User: What surface does this 86-residue minibinder cover on its target, a lactoylglutathione lyase/methylmalonyl-CoA/ethylmalonyl-CoA epimerase from Clostridiaceae?

Target: MIHKRLHHIGVIMPSLEEAEAFMKQFGLEVDHKGYVAPYHAHYIFTKMNENESESPLELLIPTEGVLAQYNKGRGGIHHICYEVDDVQAACDEFVSKGYEMLEKEVSQASPTMKINFVRPKYTHGILVEFMEITEPTEDYLK

Starting binder: MSRKGRKLTEEEKRALKAGIRAYEEIAMAMYKILGKYGKKMSPEERRALVRAALRLERVFQRVMDIVAEITGLNPLQLFQTVDDVQ

Computed backbone of the complex, before any changes:
Amino acid sequence: MIHKRLHHIGVIMPSLEEAEAFMKQFGLEVDHKGYVAPYHAHYIFTKMNENESESPLELLIPTEGVLAQYNKGRGGIHHICYEVDDVQAACDEFVSKGYEMLEKEVSQASPTMKINFVRPKYTHGILVEFMEITEPTEDYLK
Amino acid sequence: MSRKGRKLTEEEKRALKAGIRAYEEIAMAMYKILGKYGKKMSPEERRALVRAALRLERVFQRVMDIVAEITGLNPLQLFQTVDDVQ
Repeated sequence: MIHKRLHHIGVIMPSLEEAEAFMKQFGLEVDHKGYVAPYHAHYIFTKMNENESESPLELLIPTEGVLAQYNKGRGGIHHICYEVDDVQAACDEFVSKGYEMLEKEVSQASPTMKINFVRPKYTHGILVEFMEITEPTEDYLK
Repeated sequence: MSRKGRKLTEEEKRALKAGIRAYEEIAMAMYKILGKYGKKMSPEERRALVRAALRLERVFQRVMDIVAEITGLNPLQLFQTVDDVQ
């Protein structure tokens, strides 16, 4: 598998107030934010540095469920996401090597992105996401 | 002067909850269609669907921002405010 980059690190925050305080303390700025319906969570993506040498954080603020209970409600690093050219091909390669994917099928997570995850038992407990950008967002909002 | 927000009536909470549910259902349906059929669509059909889904997301976010401003609530508090409505 060949990845393009480490796209983001997903971090669960227990509240919006704590997410904002964390961002202020470390000088992080909002790039964009929204709500991810399947996970009942608000998200904030942080701005990358000027030369894009940093990957953003995806701060997830869940309203309920297992994500809200993550790390006994304290939050923390939840997943890492690698951008790949073809998420189905990445999944097929890992399955051929004896790994299991978290979902049987690649899913469309947004209008422009397909994803799946490697089951963490094969990756030392790290939830690893593969993500493919299927359409550049900026081409549609002009 | 301190910022003050308007409280939503019970009818307004029901309408907001219904709007959130509608957005979620429509967005997830569009994502499923894109996921299953995107490569079978013509490029023009696919782009039209992607544009519609992105526009829906932008409009939804804009409406939620406006309601947040009117009520003085942040987005998380808005979702929590309607969770108790049946």

Expert: It covers a broad face of strands, loops and short helices. Binder helix 1 lies across target Y35, P38 and the stretch from Q108 to P111. Helix 2 meets target P111, E135 and Y140, while helix 3 and the loop before it reach target L16, E17, Y35, H42 and T63. All structures and binding effects here are computed predictions, not laboratory measurements.

Each mutant is compared with the template, meaning the best design so far. Mutations always refer to the binder.

User: Q80, in helix 3, has no steady contact with the target. What does Q80R do?

Expert: It is predicted to be neutral, so the template stays. The arginine finds no lasting partner either. Elsewhere, binder R21 forms a salt bridge with target E64, without a net gain.

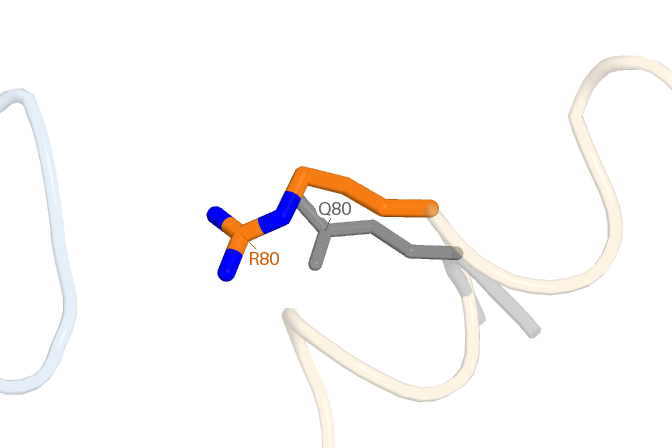
Q80R, with no target residue near enough to draw; close-ups show the old side chain in gray, the new one in orange and target residues in blue. Only one of the repeated predictions is pictured each time, with dashes for its possible hydrogen bonds; some don't hold up in repeat predictions, and the text doesn't count them.

User: E24, in helix 1, lies against target Y35 and hydrogen-bonds to it. What about E24Q?

Expert: The mutant scores level with the template and is not kept. Q24 hydrogen-bonds to target Y35 and H40. An amide can apparently do this polar job as well as a carboxylate.

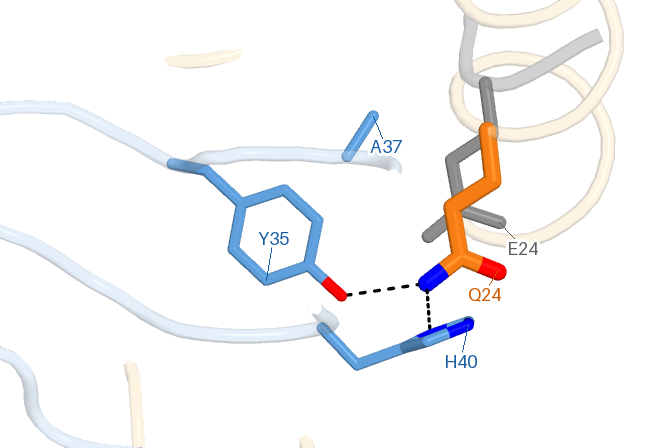
E24Q beside target Y35, A37 and H40.

User: Loop residue N74 rests on target L16 and hydrogen-bonds to E17. How does N74R fare?

Expert: Predicted binding is essentially unchanged, and N74 stays. The arginine lies along target E17 and forms a salt bridge with it, but leaves L16. The charge pair may only make up for the contacts it replaces.

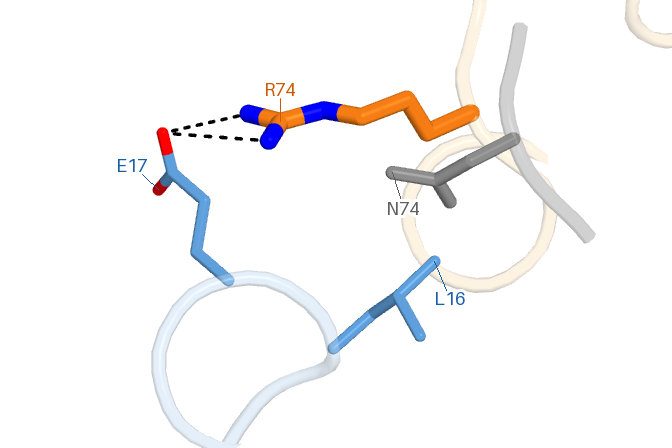
N74R with target L16 and E17.

User: D83, in helix 3, has no regular partner on the target. What happens with D83I?

Expert: The modelled interface improves, and this mutant becomes the template. I83 only grazes target T63 and E64. Binder R21 pairs with target E64 and binder L76 lies against I61, although binder E24 now sits near the like-charged E64 and L54 loses target T112.

A plausible reason for the gain is that it removes a negative charge near E64. The R21 bridge alone is a weak explanation, since it also appears with Q80R.

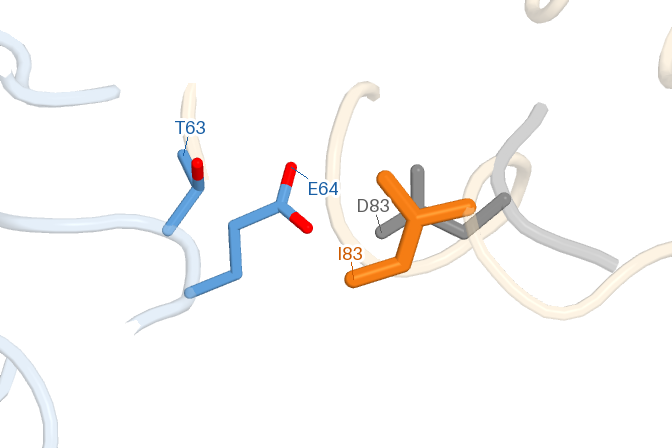
D83I next to target T63 and E64.

User: M28, in helix 1, sits on target A37 and P38. Does M28I change anything?

Expert: It is predicted to be neutral and is left out. Isoleucine covers the same residues, suggesting that this small nonpolar patch accepts a branched side chain as readily as a flexible one.

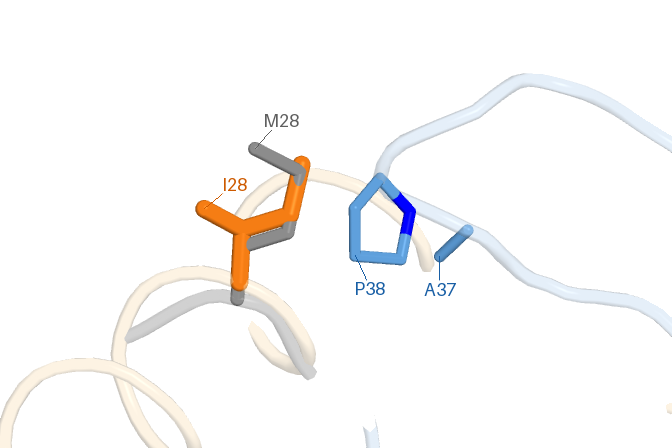
M28I at target A37 and P38.

User: Y31 spreads over target P38 and Q108 to P111, and R47 leans on target Y140. What about Y31H with R47Y?

Expert: Together they are predicted to diminish binding, so neither is adopted. H31 keeps target Q108, S110 and P111 but loses P38 and A109, while Y47 still lies on Y140. Binder M28 loses target A37 and Q77 its bond to E17, though L54 gains T112 and T137. The smaller ring at 31 may cover its patch less well, but the two mutations cannot be separated here.

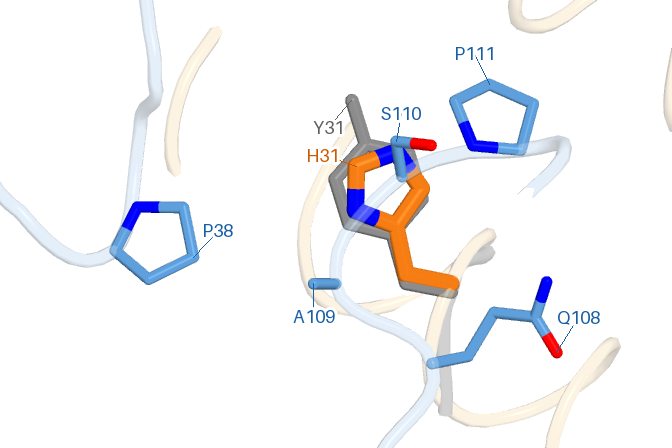
Y31H against target P38, Q108, A109, S110 and P111.

User: E57, in helix 2, brushes target Y35, Y43 and P111, and Q77, in helix 3, hydrogen-bonds to target E17. How do E57L and Q77N do together?

Expert: The mutant scores below the template and is dropped. L57 only skims Y35, and the shorter N77 hardly reaches E17. Losing that hydrogen bond could be costly, as could putting a nonpolar group at 57, or both.

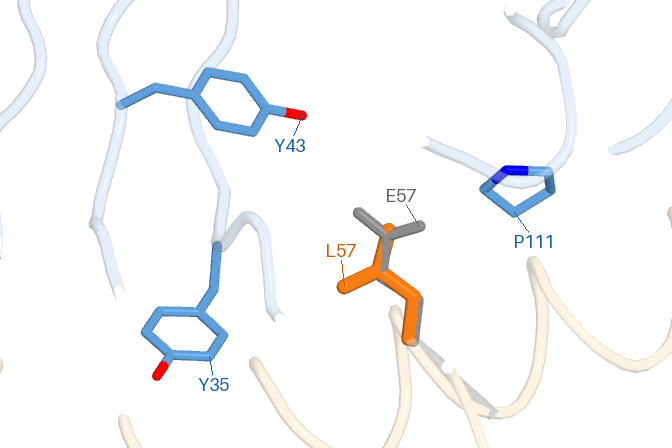
E57L near target Y35, Y43 and P111.

User: Q80 still lacks a steady contact. What does Q80R do now that I83 is present?

Expert: Again it scores about the same, and the template is unchanged. This time R80 hydrogen-bonds to the backbone of target P62, but binder Q77 loses its bond to E17. One may offset the other.

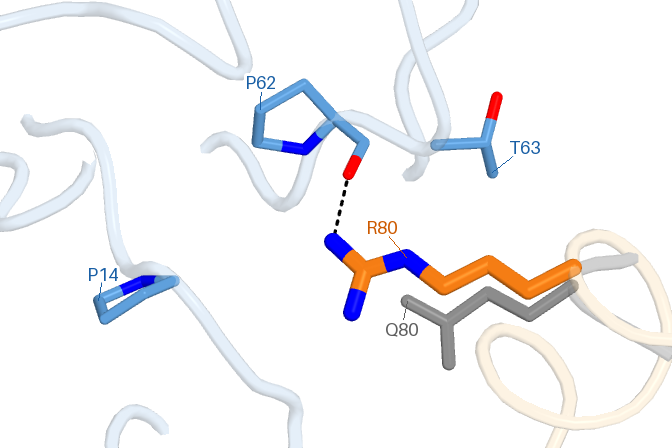
Q80R with target P14, P62 and T63.

User: L76, in helix 3, contacts target S15, I61 and T63. What about L76V?

Expert: It is predicted to boost binding by a large margin, and V76 enters the template. The valine nestles against target L16, H42 and I61, while binder F60 loses its contact with Y35. The shorter side chain probably lets helix 3 settle into a more hydrophobic spot, away from the polar S15 and T63. Fit can matter more than bulk.

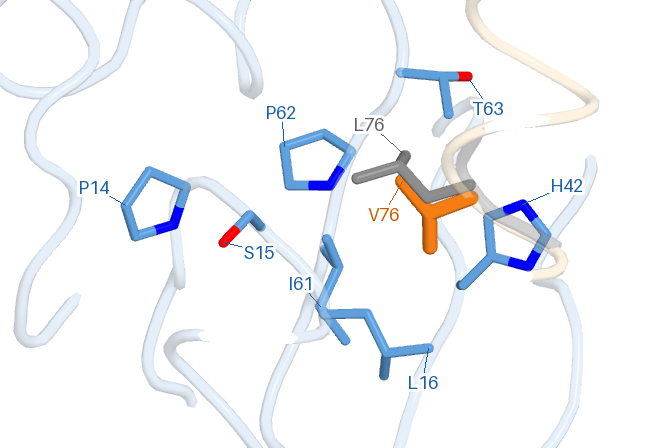
L76V among target S15, L16, H42, I61 and T63.

User: F79 lies against target Y35, H42 and T63, and Q80 now touches T63. What comes of F79H plus Q80R?

Expert: The pair is predicted to be beneficial, and both are carried forward. H79 stays against Y35 and T63 and hydrogen-bonds to H42. R80 lies on T63 and bonds to the backbone of target P14 and P62. Binder E57 also gains a bond to the backbone of target Y35, and F60 returns to that tyrosine.

Histidine offers a ring with polar atoms, and arginine can donate to exposed carbonyls, so both suit this site. Neither is tested alone on this template, so the credit belongs to the pair.

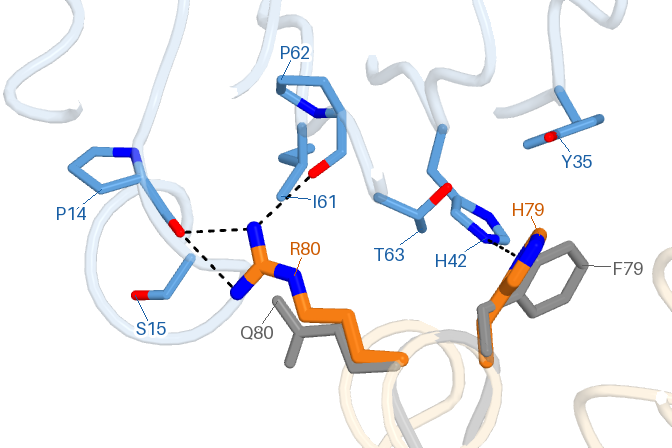
F79H and Q80R with target P14, Y35, H42, P62 and T63.

User: R21, in helix 1, forms a salt bridge with target E64, and R80 has those contacts with P14, P62 and T63. What about R21H with R80Y?

Expert: The modelled interface deteriorates sharply, and both arginines stay. H21 has no steady contact, while Y80 keeps P62 and T63 but loses P14. Binder E57 loses its bond to target Y35, and E24 is no longer close to E64. The broken salt bridge and the rigid ring at 80 are both plausible causes.

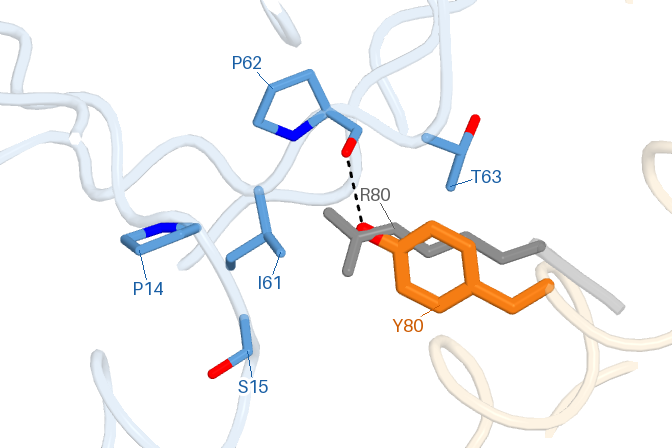
R80Y beside target P14, P62 and T63.

User: Y23, in helix 1, rests on target Y35. What is the effect of Y23F?

Expert: It is predicted to be neutral, so Y23 remains. Phenylalanine meets Y35 too, which suggests the hydroxyl is dispensable. Binder E57 trades its bond to Y35 for contact with target P111.

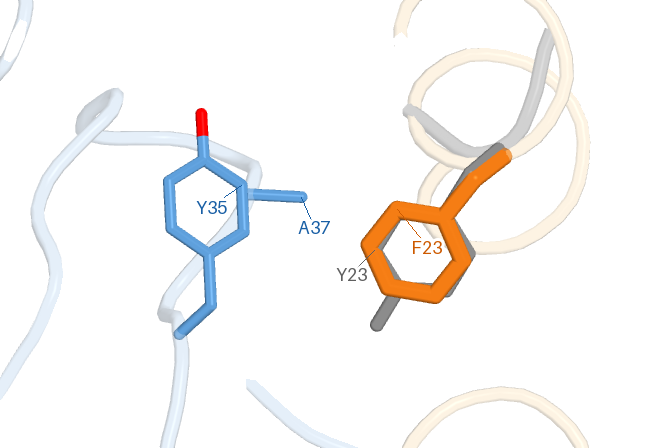
Y23F with target Y35 and A37.

User: R47, in helix 2, lies along target Y140. How does R47W compare?

Expert: It scores on a par with the template and is not taken up. Tryptophan lies on Y140 and adds a hydrogen bond to it, with no evident benefit. The positive charge does not seem essential here.

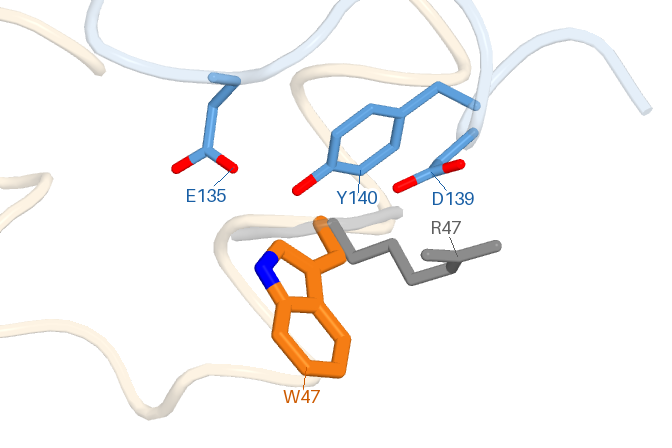
R47W near target E135, D139 and Y140.

User: M28 still covers target A37 and P38. What does M28I do on the present template?

Expert: Once more, predicted binding holds steady and methionine stays. I28 makes the same contacts, so the tolerance here survives the changes in helix 3.

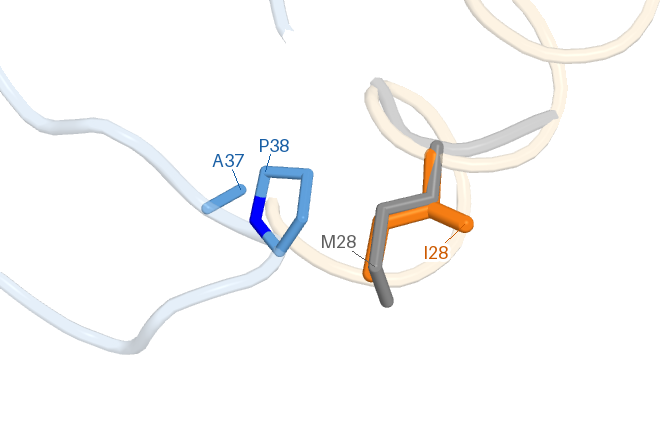
M28I over target A37 and P38.

User: In helix 2, P43 has no lasting target contact and E57 bonds to the backbone of target Y35. What about P43K with E57Q?

Expert: The combination is predicted to be neutral and is set aside. K43 finds no partner, and Q57 preserves the backbone bond. Position 57 seems able to do its job without a charge.

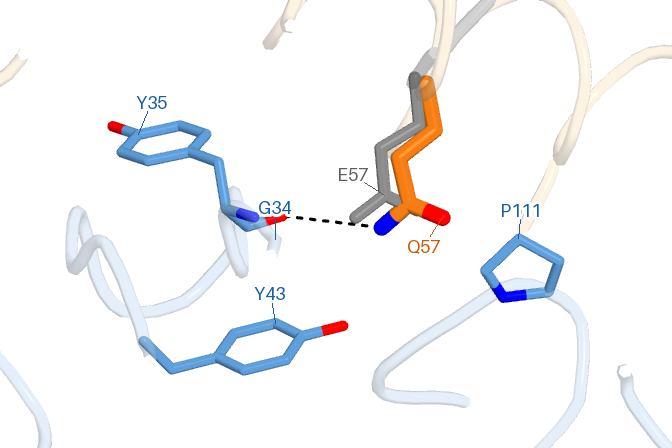
E57Q with target G34, Y35, Y43 and P111.

User: R80 bonds to the backbone of target P14 and P62 and touches T63. What does R80H do?

Expert: It is predicted to be deleterious, so arginine is retained. H80 keeps T63 but makes neither backbone bond, and binder I83 loses contact with target E64. Histidine may be too short to reach the carbonyls, or its ring may sit awkwardly.

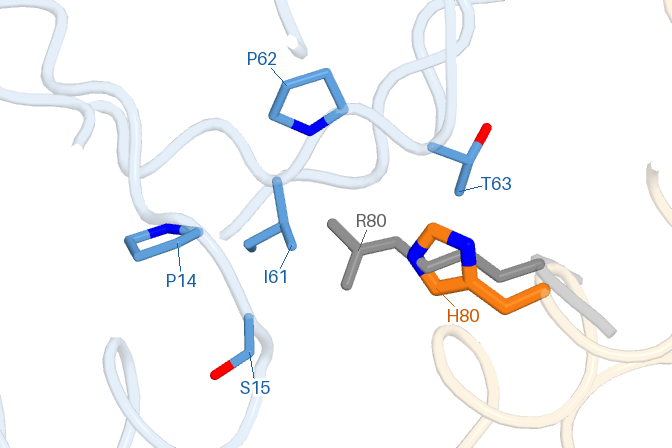
R80H near target P14, P62 and T63.

User: And R80I, replacing the same arginine with its P14, P62 and T63 contacts?

Expert: This mutant scores about the same as the template, which stays. I80 touches only T63, so the backbone bonds are not indispensable, and their loss alone cannot explain R80H. An aliphatic side chain may fit against T63 better than a ring, though the contacts do not settle this.

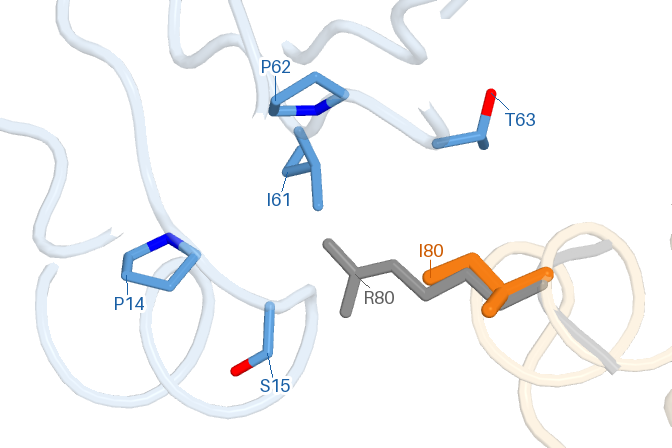
R80I alongside target P14, P62 and T63.

User: I83 now sits against target T63 and E64. What about I83F?

Expert: The mutant scores below the template and is discarded. F83 loses T63 and only brushes E64. The larger, flat ring probably cannot tuck in where isoleucine does, so hydrophobicity alone seems insufficient.

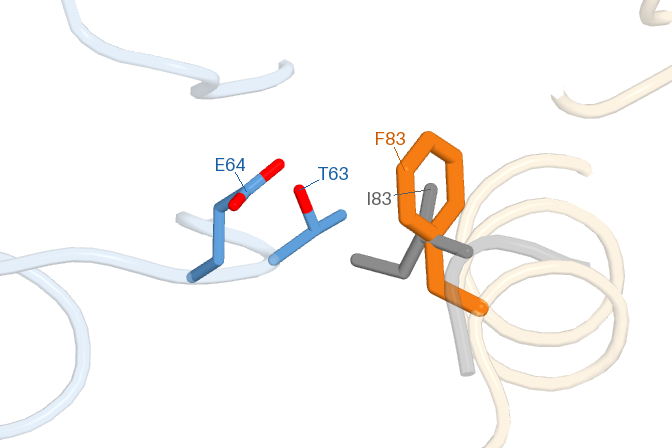
I83F by target T63 and E64.

User: Which design is best overall?

Expert: The one carrying L76V, F79H, Q80R and D83I, all in helix 3. It scores far above the start, and its interface is predicted with confidence.

Final binder: MSRKGRKLTEEEKRALKAGIRAYEEIAMAMYKILGKYGKKMSPEERRALVRAALRLERVFQRVMDIVAEITGLNPVQLHRTVIDVQ

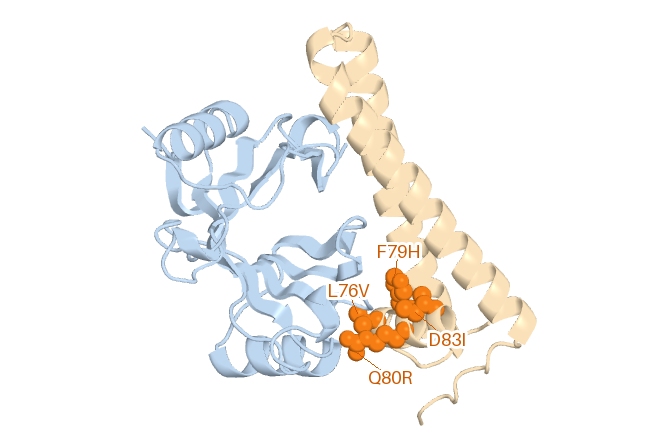
The final complex, with the target in pale blue, the binder in pale orange and the side chains that differ from the start as orange spheres.

User: What does this target want from a binder?

Expert: The predictions favor a close-fitting helix 3: a small branched residue at 76 against target L16, H42 and I61, and isoleucine at 83 against T63 and E64. They favor H79, bonded to target H42, in combination with R80, although isoleucine serves about as well at 80.

Around target Y35, the modelled interface uses aromatic rings at binder 23 and 60 and hydrogen-bonding side chains at 24 and 57, where glutamine can replace glutamate. Binder 28 takes methionine or isoleucine, and 47 arginine or tryptophan. Binder L34, A53 and L54 on target P111, V50 and R51 on Y140, and the R46 bridge to E135 also contribute contacts, but are never varied.

The predictions argue against leucine at 76, histidine at 80, and aspartate or phenylalanine at 83. It also looks prudent to keep R21 for target E64, Y31 for P38 and the stretch from Q108 to P111, and Q77 for E17, and to avoid leucine at 57 and tyrosine at 47 or 80, though that evidence comes only from paired mutations.